The target is ribosome-recycling factor from Actinomycetes: MGVNPTNDGTLIRVAVPQLTEERRRELVKQARHKGEEARVSVRNIRRKAMEELHRIRKEGEAGEDEVGRAEKDLEKTTHQYVTQIDELVKHKEGELLEV

The starting binder is a nanobody, numbered sequentially along its chain: QVQLQESGGGLVQAGGSLRLSCAASGGTVREYPMAWFRQAPGKAREFAAGISAYELEIDYEDSVKGRFTISRDNAKNTMYLQMNSLKPEDTAVYYCAAAKRSVFGEWYKLSNYDYWGKGTQVTVSS

Modelled complex:
């Protein structure tokens, strides 16, 4: 009794759309744009945080060593996020361009 | 101890281009804000362009914005200044500088920088 459709790997795989080269290039452009937007957002957050640290130092609300440590942590954290964004975009580009 | 050495200066006609390099030795500068300053004859040394640690912030003096591009290559421990559309007013000794700490908001302030190069002459003929 074989009234159910045969579930071979092809039927399940066909449920995932095949990508043309043109479609892959379009998705790569989208990934790059999203990466650019994310990097800009992270740099804007860094800028606002640095402005606050500068104000705190200038107004004497914290010691020089404390502010200096916070500045270094902010730069390092920002760099880590930008690096993660770059890696994600590179990985996605590789997946999309693989034939 | 970090040491900075500029190169790439010279004589160029107005409208021309030069690329300056600032090579660091005696330590890595990846984590240091760096900047280019310039000093025309008889004038104070002034800020031209700056680039933060990890290349997270870049700033330019208004008179060079759009014509100069600062960059760095941390693998080569080197900072660059691409100077396009040069004018006679750009004639100066160009110095590279590095700071051990953030100079956020105060790129112009000479006392923020701990290391200085000896300078390279740029002369732009009319």
């Amino acid at each position: 009794m074989g009234v159910n459709p045969t579930n071979d790997g092809t039927l399940i795989r066909v449920a995932v759309p095949q990508l043309t080269e043109e479609r892959r290039r379009e998705l790569v452009k989208q990934a790059r744009h999203k990466g650019e937007e994310a990097r800009v957002s992270v740099r804007n957050i860094r800028r606002k945080a640095m402005e606050e640290l500068h104000r705190i130092r200038k107004e004497g609300e914290a010691g020089e060593d404390e502010v200096g440590r916070a500045e270094k942590d902010l730069e390092k954290t920002t760099h880590q996020y930008v690096t993660q964004i770059d890696e994600l975009v590179k990985h996605k580009e590789g997946e999309l361009l693989e034939v | 101890q970090v040491q900075l050495q500029e190169s790439g200066g010279g004589l160029v006609q107005a409208g021309g281009s030069l690329r300056l390099s600032c090579a660091a030795s005696g330590g890595t500068v990846r984590e240091y804000p760096m900047a280019w300053f310039r000093q025309a004859p008889g004038k104070a040394r002034e800020f031209a362009a700056g680039i933060s640690a990890y290349e997270l912030e870049i700033d330019y003096e208004d008179s060079v914005k759009g014509r100069f591009t600062i960059s760095r290559d941390n693998a080569k421990n080197t900072m660059y200044l691409q100077m396009n559309s040069l004018k006679p007013e750009d004639t100066a000794v160009y110095y590279c500088a590095a700071a051990k700490r953030s100079v956020f908001g105060e790129w112009y302030k000479l006392s923020n920088y701990d290391y200085w190069g000896k300078g390279t002459q740029v002369t732009v003929s009319s």

All structures and effects of substitutions described here are computed, not measured.

## Mutant 1

The binder takes A53->G and R101->F. A53 grazes target E75, while R101, in CDR3, forms a salt bridge with target E64 but lies near the like-charged R57. The pair is predicted to reduce affinity sharply. No reliable pose emerges, so neither substitution can be singled out.

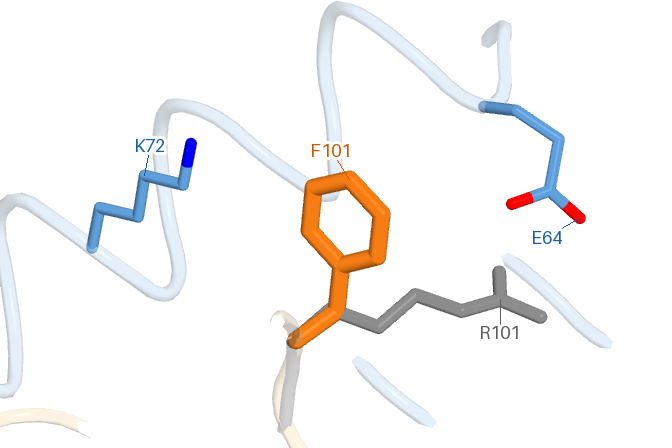
R101->F on the earlier pose near target E64 and K72, with the old side chain gray, the new one orange and target residues blue. Here and below, any dashes link polar atoms that lie close in one sampled model; the discussion ignores those that don't recur across predictions.

## Mutant 2

Here S52->A and Y54->F in CDR2 accompany S102->E and F104->L in CDR3. S52 brushes target R46 and E75, Y54 rests against E75 and H79, S102 meets E71, and F104 covers M50. Predicted binding gets much worse, with no dependable structure to show why.

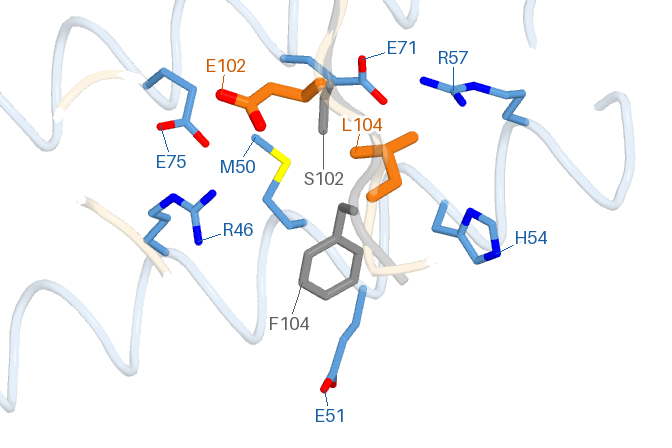
F104->L and S102->E on the earlier pose, near target M50, H54 and E71.

## Mutant 3

E57->D shortens the binder's salt-bridge partner for target R46, and R101->F replaces the arginine between target R57 and E64. Against the starting design, the computed outcome is positive for binding, and both carry forward.

D57 only grazes target R46, but F101 lies against R57, E64 and G68. Binder A53 also settles against target E75, and Y54 reaches K76. The ring plausibly relieves charge repulsion while adding nonpolar contact. Since it was also in mutant 1, that loss probably involved G53 or the combination.

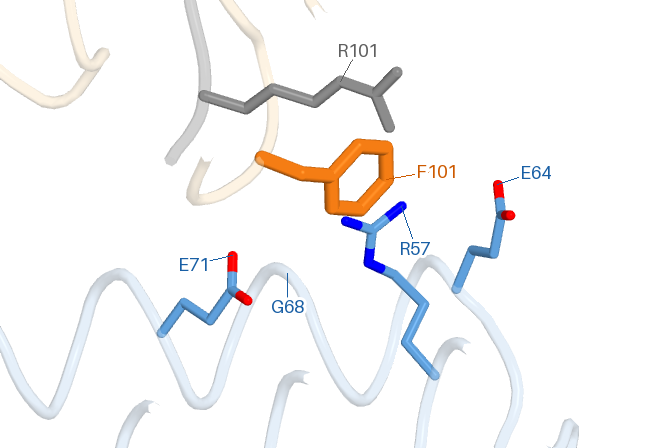
R101->F among target R57, E64, G68 and E71.

## Mutant 4

Next come A53->G and S102->D. A53 sits against target E75; S102 contacts target M50 and makes a backbone hydrogen bond to E71. The prediction is strongly affinity-reducing, and the binder cannot be placed reliably. Glycine may loosen CDR2, though the aspartate could also contribute.

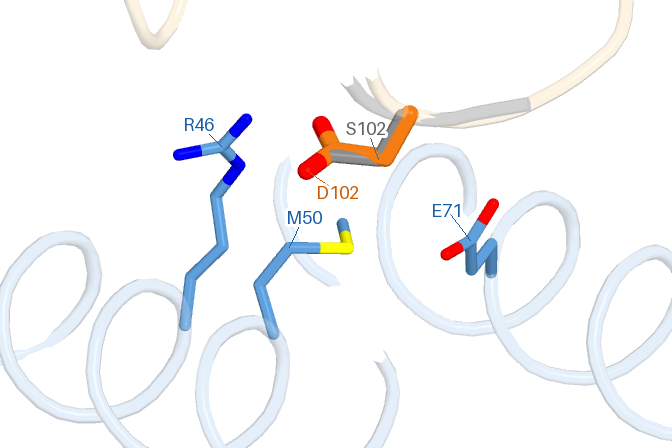
S102->D on the earlier pose, beside target R46, M50 and E71.

## Mutant 5

F101->T and F104->N remove aromatic rings from target R57, E64 and G68 and from M50 and E51, respectively. Modelled binding gets worse. T101 only skims target R57 and E71, N104 shifts to H54, and binder E106 gains a hydrogen bond to that histidine. Threonine is probably too small to replace the ring.

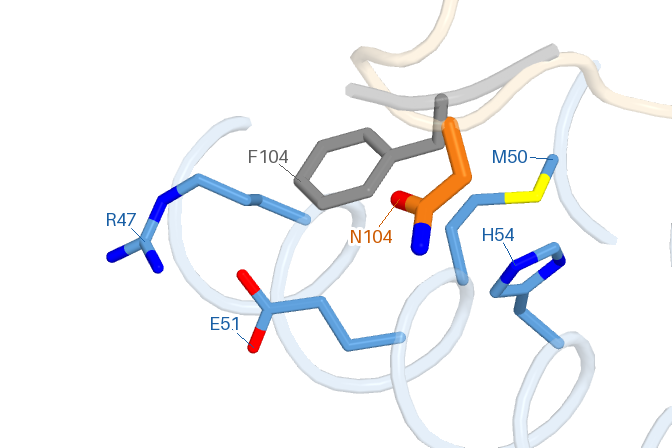
F104->N near target R47, M50, E51 and H54.

## Mutant 6

This mutant combines S52->K, A53->H, L56->H and F101->Y. S52 and A53 adjoin target E75, L56 nestles among R46, E75 and T78, and F101 spans R57, E64 and G68. Compared with mutant 3, computed binding falls steeply. No credible complex forms; larger side chains may crowd CDR2.

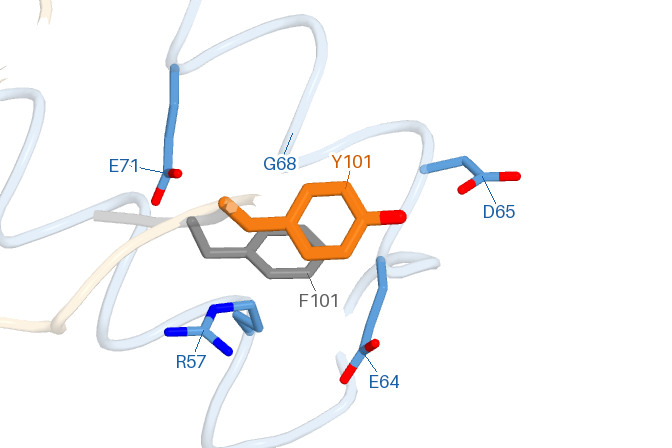
F101->Y on the earlier pose, near target R57, E64 and G68.

## Mutant 7

S102->D and F104->N alter the binder residues flanking target M50, which also touch E71 and E51, respectively. Together they are predicted to be strongly affinity-reducing. The pose is too uncertain for contacts to explain it.

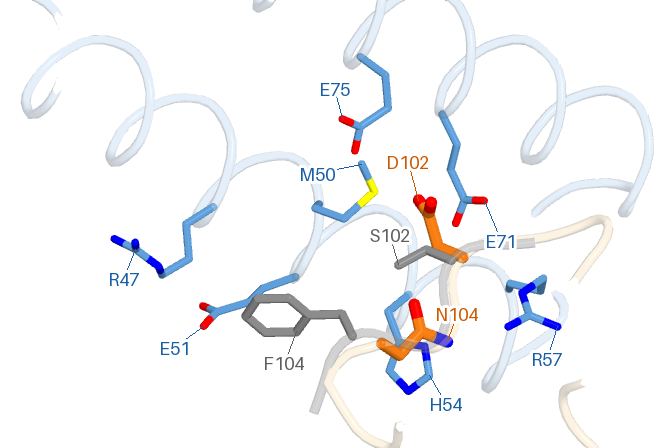
S102->D and F104->N on the earlier pose, around target R47, M50 and E71.

## Mutant 8

Now S102->D, at the contact with target M50 and E71, is paired with E106->D, where the glutamate just reaches target H54. Predicted binding again gets much worse, without a trustworthy pose. Aspartate at 102 seems poorly accommodated in this background, although it is never tested alone.

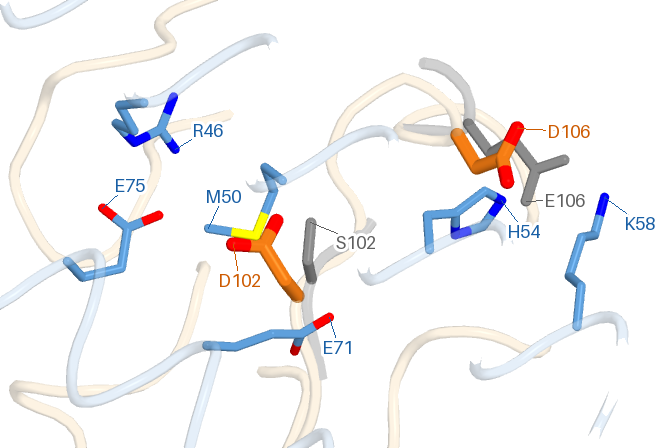
S102->D and E106->D on the earlier pose, near target M50, H54 and E71.

## Mutant 9

Y54->V and L56->R change the CDR2 residues covering target E75, K76 and H79 and target R46, E75 and T78, respectively. Against mutant 3, the computed outcome is heavily negative. Placement is unreliable, but valine offers less surface, and arginine could be repelled by target R46.

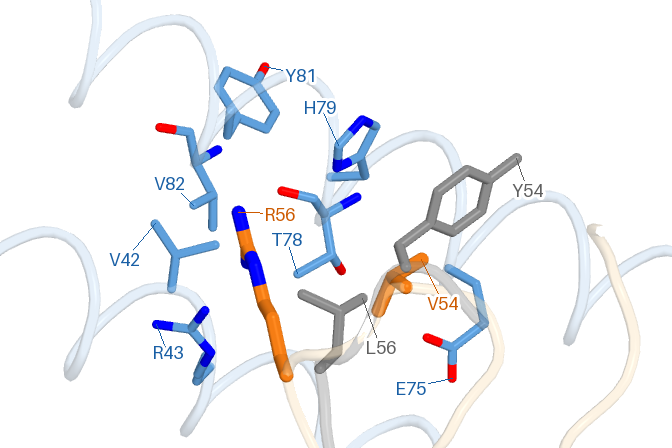
L56->R and Y54->V on the earlier pose, near target R43, E75, T78 and H79.

## Mutant 10

L56->D puts an acid where leucine meets target R46, E75 and T78, and D57->W enlarges a residue that grazes R46. Predicted affinity drops sharply, leaving the binding mode uncertain. Lost nonpolar contact at 56 and excess bulk at 57 are both plausible causes.

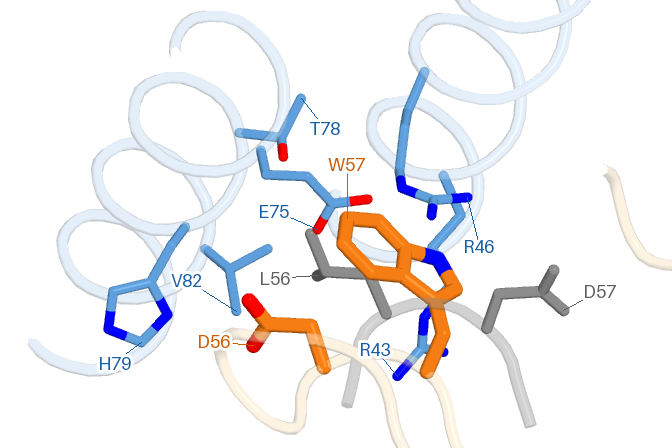
L56->D and D57->W near target R43, R46, E75 and T78.

## Mutant 11

F101->A removes the ring from target R57, E64 and G68, while S102->R adds a long cation at M50 and E71. Modelled binding gets far worse, with no convincing arrangement. As in mutant 5, shrinking binder residue 101 may cost contact, and the arginine may not fit.

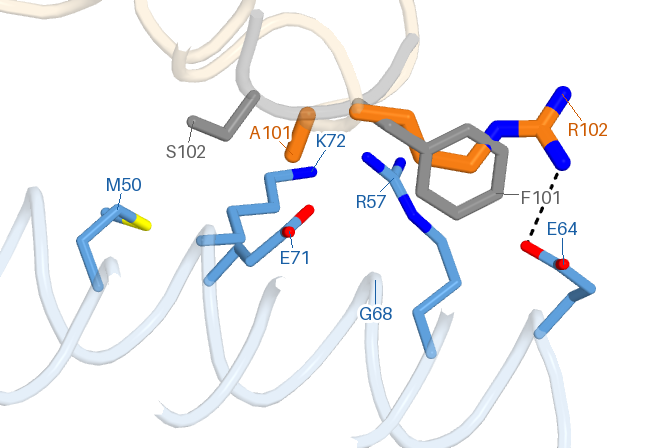
S102->R and F101->A near target M50, R57, E64 and E71.

## Mutant 12

L56->Y enlarges the residue against target R46, E75 and T78; S102->G strips the side chain beside M50 and E71. Relative to the best design so far, computed binding is much weaker. The pose is unresolved, so crowding and added loop flexibility remain guesses.

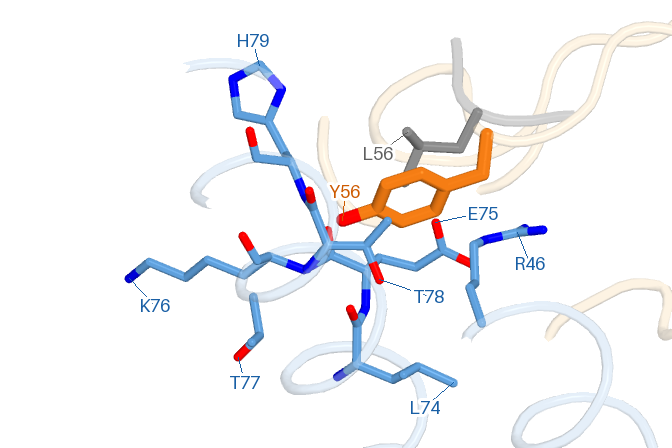
L56->Y on the earlier pose, near target R46, E75, T78 and H79.

## Mutant 13

Y54->K replaces the ring against target E75, K76 and H79, and D57->W again changes the light contact with R46. The prediction is a large loss of affinity, with no settled pose. Lysine could clash in charge with target K76, but the tryptophan is equally suspect.

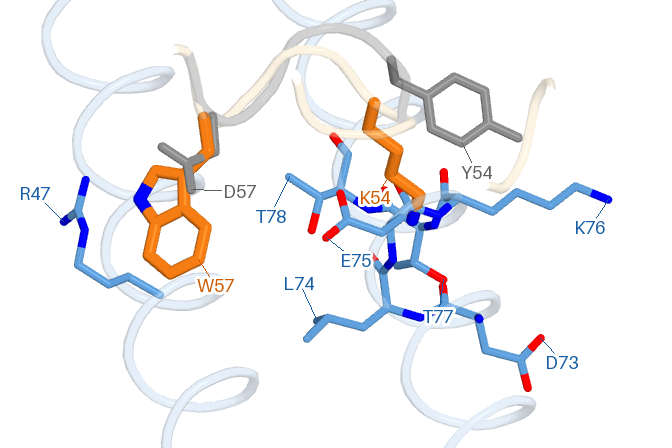
Y54->K and D57->W on the earlier pose, near target R47, E75 and K76.

## Mutant 14

V103->P changes a CDR3 residue with no persistent target contact, and F104->N replaces the ring on target M50 and E51. This time predicted binding gets better, making this the best design so far.

P103 still makes no lasting contact, and N104 lies against target E51 and H54. Binder F101 extends to target V67 and E71, while A53 loses its close contact with E75. Proline may stiffen the loop and seat F101 more fully. N104 also featured in mutants 5 and 7, so its value probably depends on its neighbours.

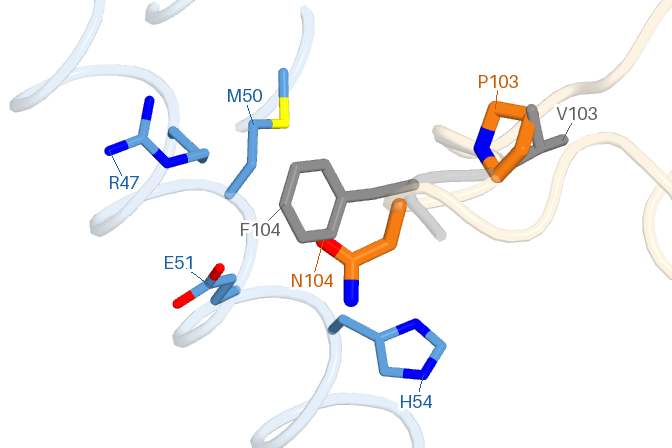
F104->N and V103->P near target R47, M50, E51 and H54.

## Mutant 15

The substitutions are L56->K, at target R46, E75 and T78, and K100->H, where lysine brushes target E71. Against mutant 14, the computed outcome is strongly negative, and no firm pose results. Every replacement of binder L56 has accompanied a large predicted loss, suggesting that its compact nonpolar shape matters, though it never changes alone.

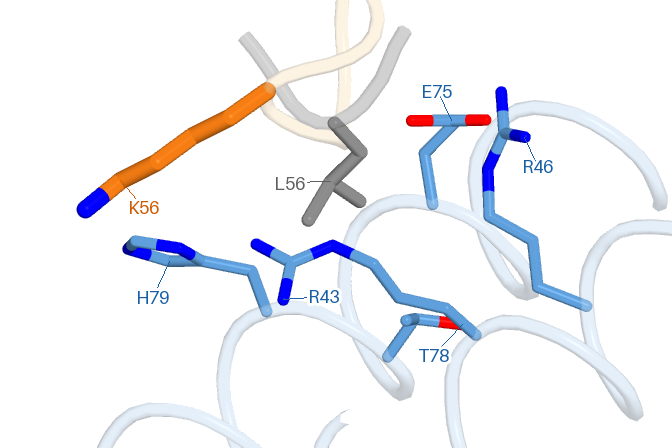
L56->K on the earlier pose, near target R43, R46, E75 and T78.

## Mutant 16

Y32->M replaces a CDR1 ring resting on target K72, and D57->N neutralizes the acid near target R46. The pair is predicted to reduce affinity greatly. With no reliable structure, the cause is unclear, though even a loose attraction to that arginine may help.

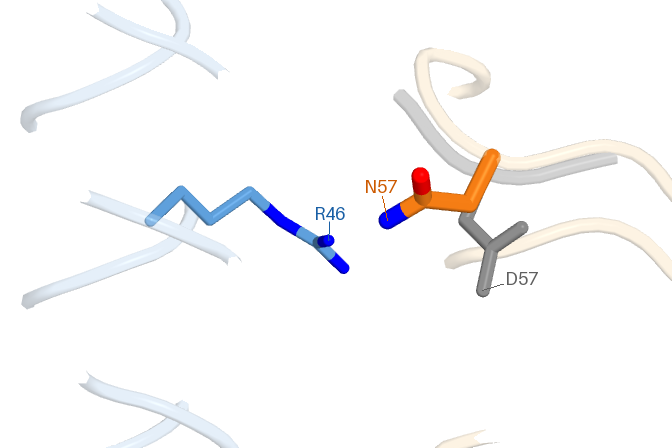
D57->N on the earlier pose, beside target R46.

## Mutant 17

This mutant carries Y32->L, D57->E, A99->G and S102->D. Y32 rests on target K72, D57 grazes R46, A99 has no lasting contact, and S102 meets M50 and E71. Predicted binding gets better than in mutant 14, and all are kept.

Binder E57 and D102 each form salt bridges with target R46 and R47. D102 retains the M50 contact and backbone hydrogen bond to E71, despite lying near the like-charged E75. L32 only brushes target K72, G99 stays out of contact, and N104 loses E51.

The acids plausibly complement the target's arginines. Yet D102 accompanied large predicted losses in mutants 4, 7 and 8, so it may need a loop reshaped by P103 or G99, or the other changes here. No single substitution can take the credit.

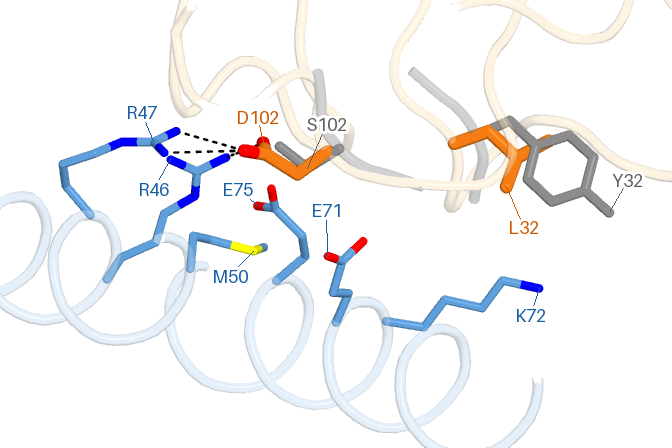
S102->D and Y32->L near target R46, R47, M50, E71, K72 and E75.

## What the predictions favor

Mutant 17 is the best design overall, with a confidently modelled interface and predicted binding far better than the starting design's: QVQLQESGGGLVQAGGSLRLSCAASGGTVRELPMAWFRQAPGKAREFAAGISAYELEIDYEDSVKGRFTISRDNAKNTMYLQMNSLKPEDTAVYYCAAGKFDPNGEWYKLSNYDYWGKGTQVTVSS

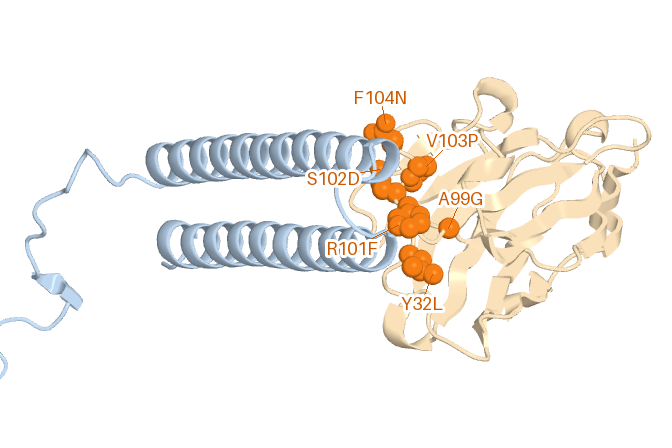
The final complex, with the target pale blue, the binder pale orange and side chains that differ from the start as orange spheres.

On this helical surface, the predictions favor an aromatic ring at binder position 54, against target E75, K76 and H79. Beside it they favor leucine at 56, which contacts target R46, E75, T78 and H79 and makes a backbone hydrogen bond to R43. In CDR3 they favor phenylalanine at 101, across target R57, E64, V67, G68 and E71.

Target R46 and R47 are best matched by binder E57 and D102, in a design that also has G99, P103 and, against target H54, N104. The aspartate should not be assumed to transfer to other loops.

The predictions disfavor combinations with glycine at binder position 53, a lost tyrosine at 54, charged or aromatic residues at 56, tryptophan at 57, or small residues at 101. Since substitutions always came in groups, these are cautions about combinations more than rules for single positions.